Refining a nanobody against an Acinetobacter YCII-related protein

The target is a YCII-related domain-containing protein from Acinetobacter.

Target sequence: MYIIQLQYQKPLEEVDVYLRDHVKWLKQQFECGHFIAAGRKDPVTGGVLFAKNMPLAELEEILKLDPFQAVAQYDITKLDVGLTHADFENLKGI

Starting nanobody, numbered sequentially along the chain: QVQLQESGGGLVQPGGSLRLSCAASGLIYKINAMSWYRQAPGKERELVATTVSSSDTTQYADSVKGRFTISRDNAKNTVSLQMNSLKPEDTAVYYCNLLQFVNRRSQAYWGQGTQVTVSS

In silico complex, binder last:
């Protein structure tokens, strides 16, 4: 799976201008099965997205359509989940 | 380093048309996204339209759908915005943006902006 870190490059007031359209984009990615989870960092300096495995170029295309591109920098990490608690074995191999 | 140069802004009457152009130069990766943003006086910058070099995917703000058309020439790294049926509320500085990924990190670049004024 991929872990995508979003680092806000603008104050929260400016980020919030894009929030409605960002959430709309997120919902579309959940509906088509690309994203596993999304969350806001604590403290609120950005967000983290979890995506299923796919070609890296496809993930980059999806991220280029995120309205938060105007206010955030993205860092992509590929994570191969090898160990889990018994209740979370569904994270392996995704 | 990437540089963006907007052109085509100006003064036009309501109902008129303008075509904006943005030329990108420098270290530009084949796969990128080019977008138009605008900022009206006293308002926050907003996305107008986006196009991605590797697909036919385009996106438009609801306020411009059916009136504006984004297009690109990948060989020249040029994006254009055809603006039809212009309204006074379209008055803004229009900014070109380029987004690309290098080593899995996004890089964003902005032009200086071009003024569009729609007034009777």
């Amino acid at each position: 799976m991929y872990i995508i870190q979003l680092q806000y490059q603008k104050p929260l007031e400016e980020v919030d201008v894009y929030l409605r359209d960002h959430v709309k984009w997120l919902k579309q990615q959940f509906e088509c099965g690309h994203f596993i989870a999304a969350g806001r960092k604590d403290p609120v300096t950005g967000g983290v997205l979890f995506a299923k495995n796919m070609p890296l170029a496809e993930l980059e295309e999806i991220l280029k359509l995120d309205p938060f591109q105007a206010v955030a920098q993205y860092d992509i990490t590929k994570l191969d989940v090898g160990l889990t608690h018994a209740d979370f074995e569904n994270l392996k191999g995704i | 380093q990437v540089q963006l140069q907007e052109s085509g802004g100006g003064l036009v009457q309501p109902g008129g048309s303008l075509r904006l152009s943005c030329a990108a130069s420098g270290l530009i990766y084949k796969i990128n996204a080019m977008s138009w943003y605008r900022q009206a006086p006293g308002k926050e910058r907003e996305l107008v339209a986006t196009t991605v070099s590797s697909s036919d995917t385009t996106q438009y703000a609801d306020s411009v759908k059916g009136r504006f058309t984004i297009s690109r020439d990948n060989a020249k790294n040029t994006v254009s915005l055809q603006m039809n049926s212009l309204k006074p509320e379209d008055t803004a500085v229009y900014y070109c943006n380029l987004l690309q990924f290098v080593n899995r990190r996004s890089q964003a670049y902005w032009g200086q902006g071009t003024q569009v004024t729609v007034s009777s």

Every structure and binding outcome described here is a computed prediction rather than a measurement.

Round 1 tests T57W, and the predicted outcome is a loss against the starting design, which remains the running best. In the binder's CDR2, Thr57 rests against target Leu65. Tryptophan keeps that contact, but binder Gln59 loses its own with Leu65, so the larger ring may crowd its neighbour.

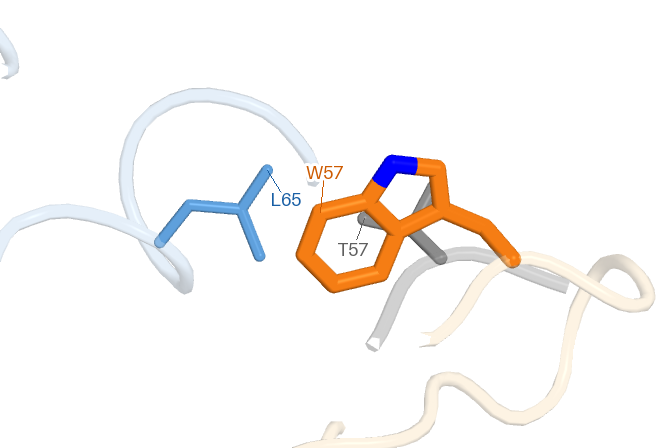
T57W beside target Leu65, with the old side chain in gray, the new one in orange and the target in blue. Here and below, any dashes link polar atoms that lie close in one sampled model; only those that persist from model to model count as bonds in the text.

In round 2, S106K yields a binder expected to grip the target far less firmly than the running best. Ser106, in CDR3, lies against target Tyr74 and hydrogen bonds to that residue's backbone through both its hydroxyl and its main chain, which also bonds to target Gln73. With lysine, no reliable binding pose emerges. A long, charged side chain probably cannot replace a small hydroxyl so close to the target's strand.

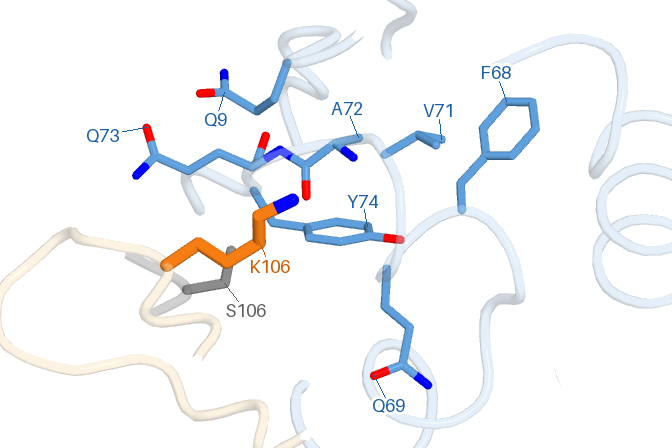
S106K laid onto the earlier design's pose, with target residues including Gln69, Gln73 and Tyr74.

With F101Q in round 3, the modelled interaction is severely undermined. Phe101 of CDR3 nestles among target Glu60, Leu63, Lys64, Tyr74 and Ile76, spanning a helix and a strand. The glutamine variant cannot be placed with confidence, suggesting that a polar amide is a poor substitute for the ring's nonpolar surface.

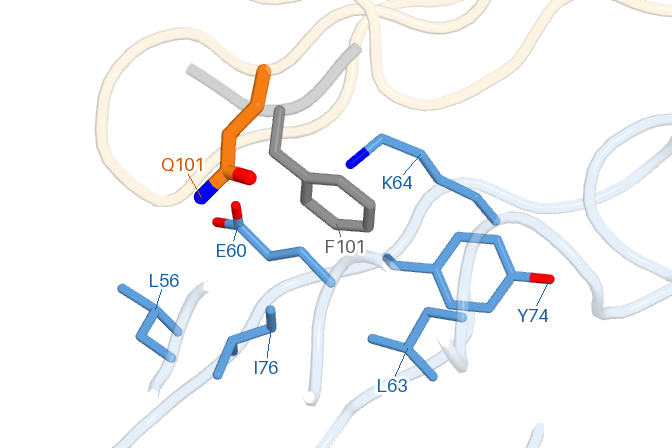
F101Q laid onto the earlier design's pose, among target Leu56, Glu60, Leu63, Lys64, Tyr74 and Ile76.

The mutation in round 4 is V102P, and the prediction is weaker binding than the running best. Neither residue makes a lasting target contact from this CDR3 position. Binder Ile31 gains contacts with target Ala57 and Lys64, which does not explain the loss. Proline may constrain the loop unfavorably.

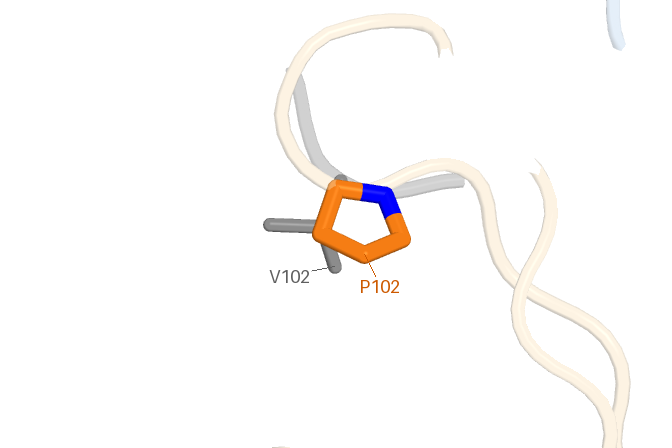
V102P, with no target residue close enough to be drawn.

In round 5, S106R is predicted to be highly detrimental relative to the running best. Serine's close hydrogen bonding to target Gln73 and Tyr74 gives way to an uncertain pose. Arginine, like lysine, is long and positive, so these two mutations cannot separate the effects of size, charge and the missing hydroxyl.

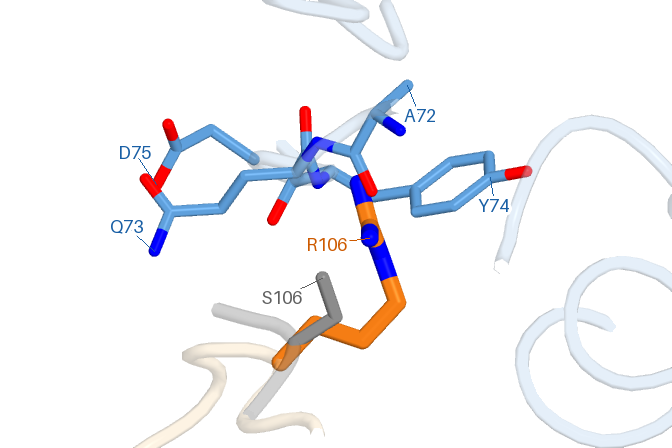
S106R laid onto the earlier design's pose, beside target Ala72, Gln73, Tyr74 and Asp75.

Round 6 brings F101V, and the computed outcome against the running best is a large loss. Where phenylalanine bridges the target's helix and strand, valine leaves the binder without a convincing placement. It is nonpolar, but probably too short to reach both surfaces.

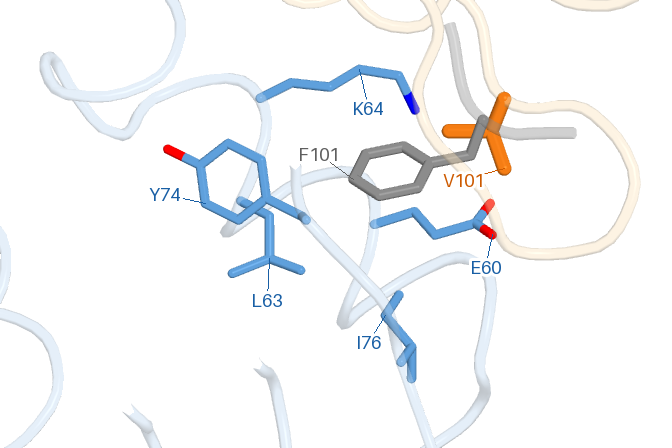
F101V laid onto the earlier design's pose, among target Glu60, Leu63, Lys64, Tyr74 and Ile76.

In round 7, R104V gives a binder predicted to hold the target much less firmly than the running best. Arg104 of CDR3 leans on target Leu56 and Ile76 and shares a backbone hydrogen bond with Ile76. The variant has no dependable pose. Arginine's long hydrocarbon stem may supply packing that valine cannot match.

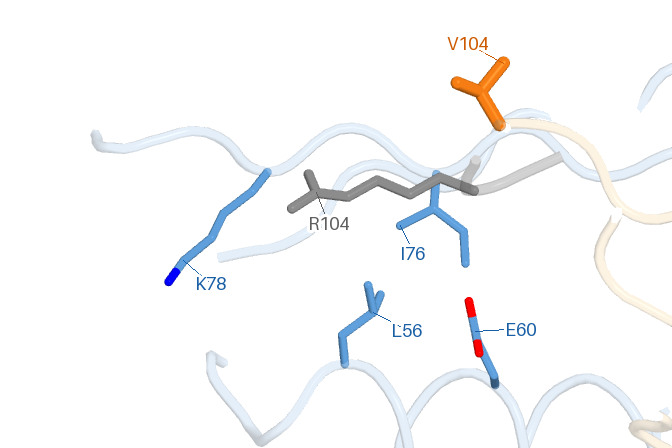
R104V laid onto the earlier design's pose, near target Leu56, Glu60, Ile76 and Lys78.

Through R105Y in round 8, the predicted interaction is undermined. Arg105, also in CDR3, touches target Gln73 and Asp75 and forms a salt bridge with the aspartate. Tyrosine retains only the packing against Asp75, so the lost charge pair is a likely cause.

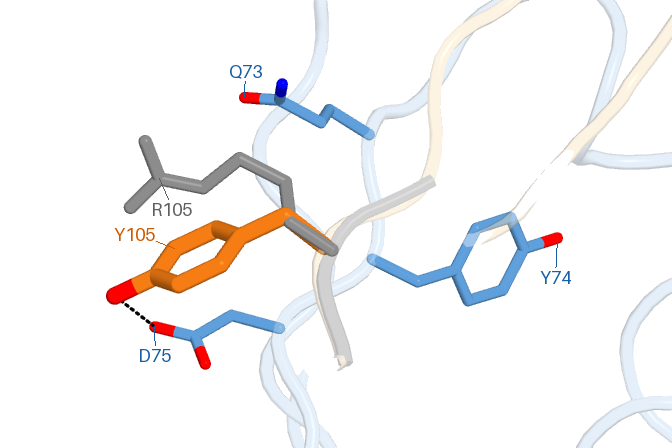
R105Y beside target Gln73, Tyr74 and Asp75.

For round 9 the mutation is F101L, and computed binding is greatly weakened relative to the running best. The ring's fit among target Leu63, Tyr74 and their neighbours is replaced by a poorly defined complex. Even a fairly large aliphatic group seems unable to stand in for a flat aromatic one.

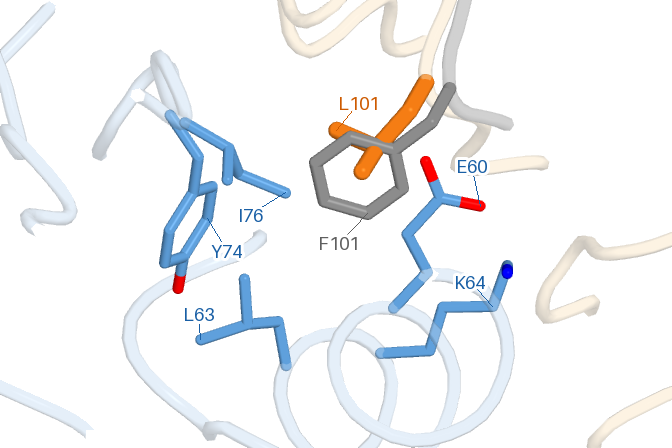
F101L laid onto the earlier design's pose, among target Glu60, Leu63, Lys64, Tyr74 and Ile76.

In round 10, V52K is expected to be strongly detrimental compared with the running best, still the starting design. Val52 of CDR2 sits against target Leu65, whereas the lysine variant finds no clear binding position. Placing a charge against this nonpolar patch, near target Lys64, is plausibly costly.

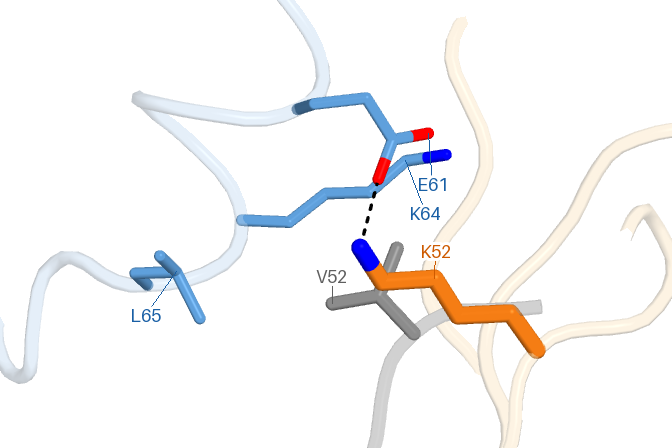
V52K near target Glu61, Lys64 and Leu65.

Round 11 tests T50I, and the predicted outcome against the running best is a large gain. Thr50 of CDR2 only grazes target Leu65, while isoleucine packs against it. Binder Gln59 loses its Leu65 contact, but the new pairing of two nonpolar side chains appears to more than compensate. T50I is carried forward.

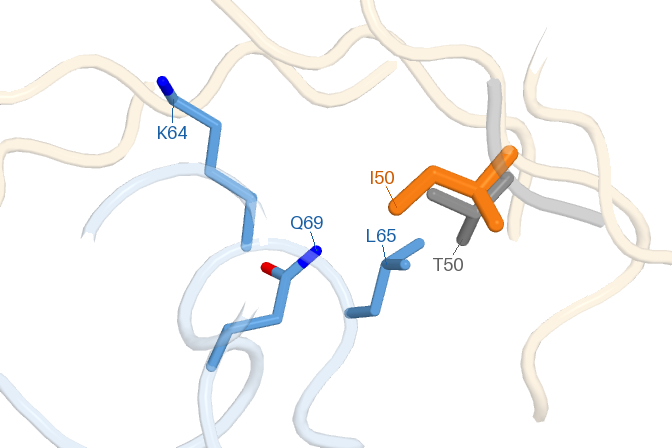
T50I near target Lys64, Leu65 and Gln69.

In round 12, F101W yields a binder modelled to grip far less firmly than the new running best. Phenylalanine still occupies its site between the target's helix and strand, but tryptophan gives no trustworthy pose. Aromatic character alone seems insufficient, perhaps because the double ring is too bulky.

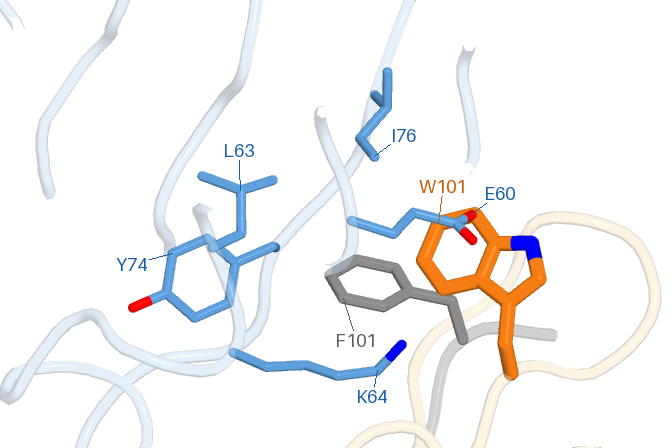
F101W laid onto the earlier design's pose, among target Glu60, Leu63, Lys64, Tyr74 and Ile76.

With N97G in round 13, the computed interaction is undermined. Asn97, at the base of CDR3, brushes target Gln69, and glycine makes no consistent contact. A salt bridge appears between binder Asp62 and target Lys24, so the contacts offer little explanation. Glycine may leave the loop's base too flexible.

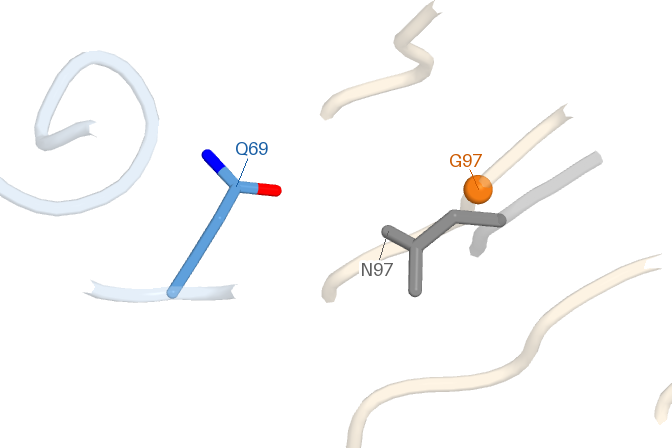
N97G beside target Gln69.

The mutation in round 14 is V52L, and the prediction is improved binding relative to the running best. In the T50I background, binder Val52 contacts target Glu61. Leucine instead lies against target Lys64 and Leu65, where its longer nonpolar side chain probably adds coverage without the charge that lysine brings. V52L joins T50I in the running best.

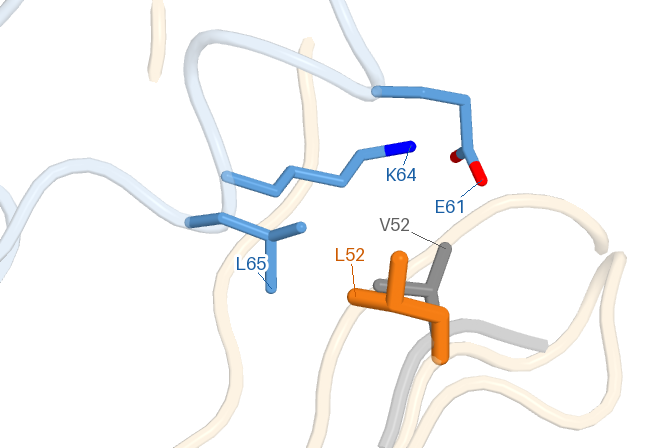
V52L near target Glu61, Lys64 and Leu65.

In round 15, I31D is predicted to be beneficial relative to the running best. Ile31 of CDR1 skims target Glu61 and Lys64, and aspartate skims only Lys64. A negative charge near that lysine may help, but no salt bridge is seen, and such faint contacts leave the cause open. I31D is kept as well.

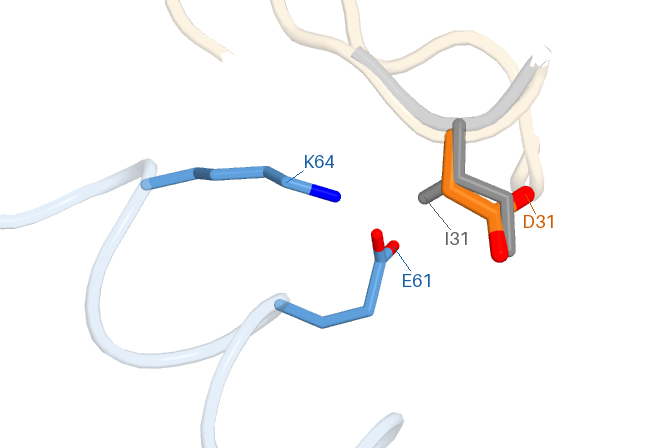
I31D near target Glu61 and Lys64.

Round 16 brings F101S, and the modelled outcome against the running best is a large loss. The binder adopts a different pose, in which serine hydrogen bonds to the backbone of target Ala57 and makes none of the ring's former contacts. This suggests that Phe101 helps set the binder's position.

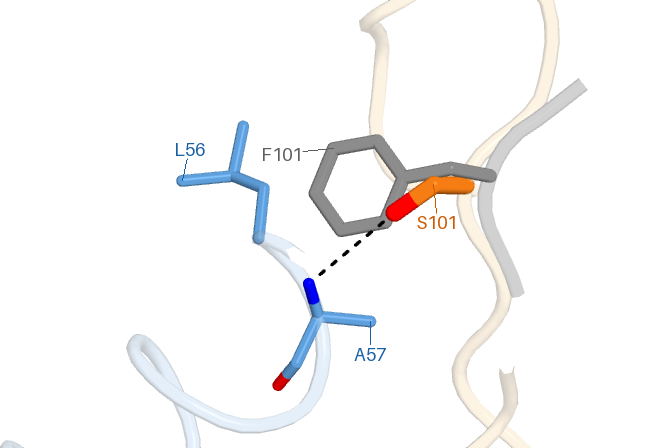
F101S with the old binder laid onto the new pose, near target Leu56 and Ala57.

In round 17, R104V is tried on the updated running best and yields a binder expected to grip less firmly. This time valine keeps the contacts with target Leu56 and Ile76, including the backbone hydrogen bond, so these do not explain the loss, though its smaller surface might. The penalty is milder than in round 7, perhaps because the retained mutations together steady the complex.

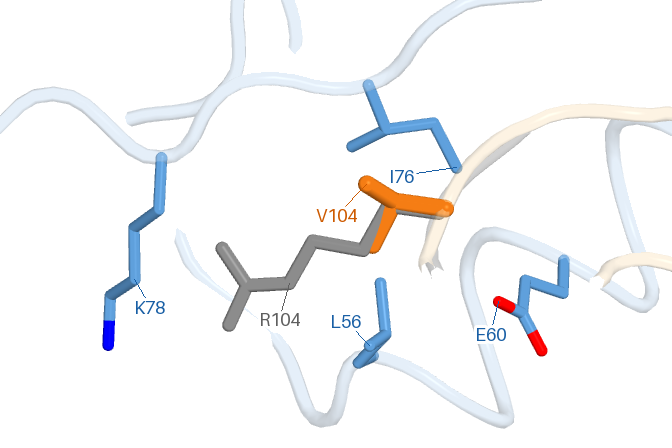
R104V near target Leu56, Glu60, Ile76 and Lys78.

The best design overall carries I31D+T50I+V52L. It is predicted to bind far better than the starting nanobody, with a confidently modelled interface.

Final sequence: QVQLQESGGGLVQPGGSLRLSCAASGLIYKDNAMSWYRQAPGKERELVAITLSSSDTTQYADSVKGRFTISRDNAKNTVSLQMNSLKPEDTAVYYCNLLQFVNRRSQAYWGQGTQVTVSS

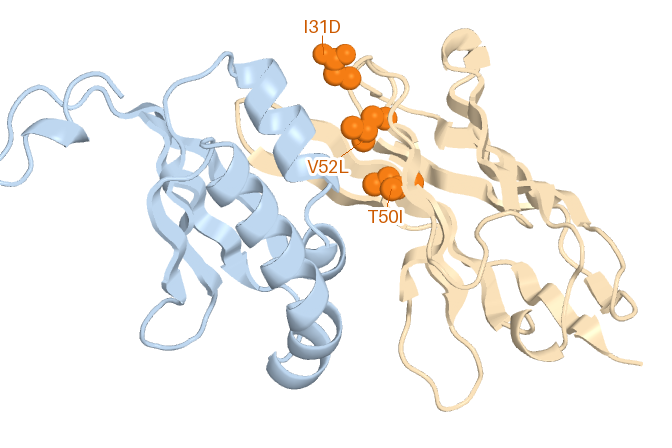
The final complex, with the target in pale blue, the binder in pale orange and the side chains of I31D+T50I+V52L as orange spheres.

The predictions favor a binder whose CDR3 stays fitted to the target strand from Gln73 to Ile76 and the adjacent helix. Binder position 101 calls for phenylalanine, since the smaller, polar and larger replacements tried all fare much worse. Position 106 suits a small hydrogen-bonding serine rather than a long, positive side chain. Arginine is preferred at 104, where it covers target Leu56 and Ile76, and at 105, where it pairs with target Asp75. Proline at binder position 102 and glycine at 97 are best avoided, although these sites make little or no contact.

The predicted gains lie along the target helix bearing Lys64 and Leu65. It favors medium-sized nonpolar side chains from CDR2, isoleucine at 50 above all and leucine at 52, along with aspartate at the peripheral CDR1 position 31. On the same face of the binder, the predictions argue against lysine's charge at 52 and tryptophan's bulk at 57.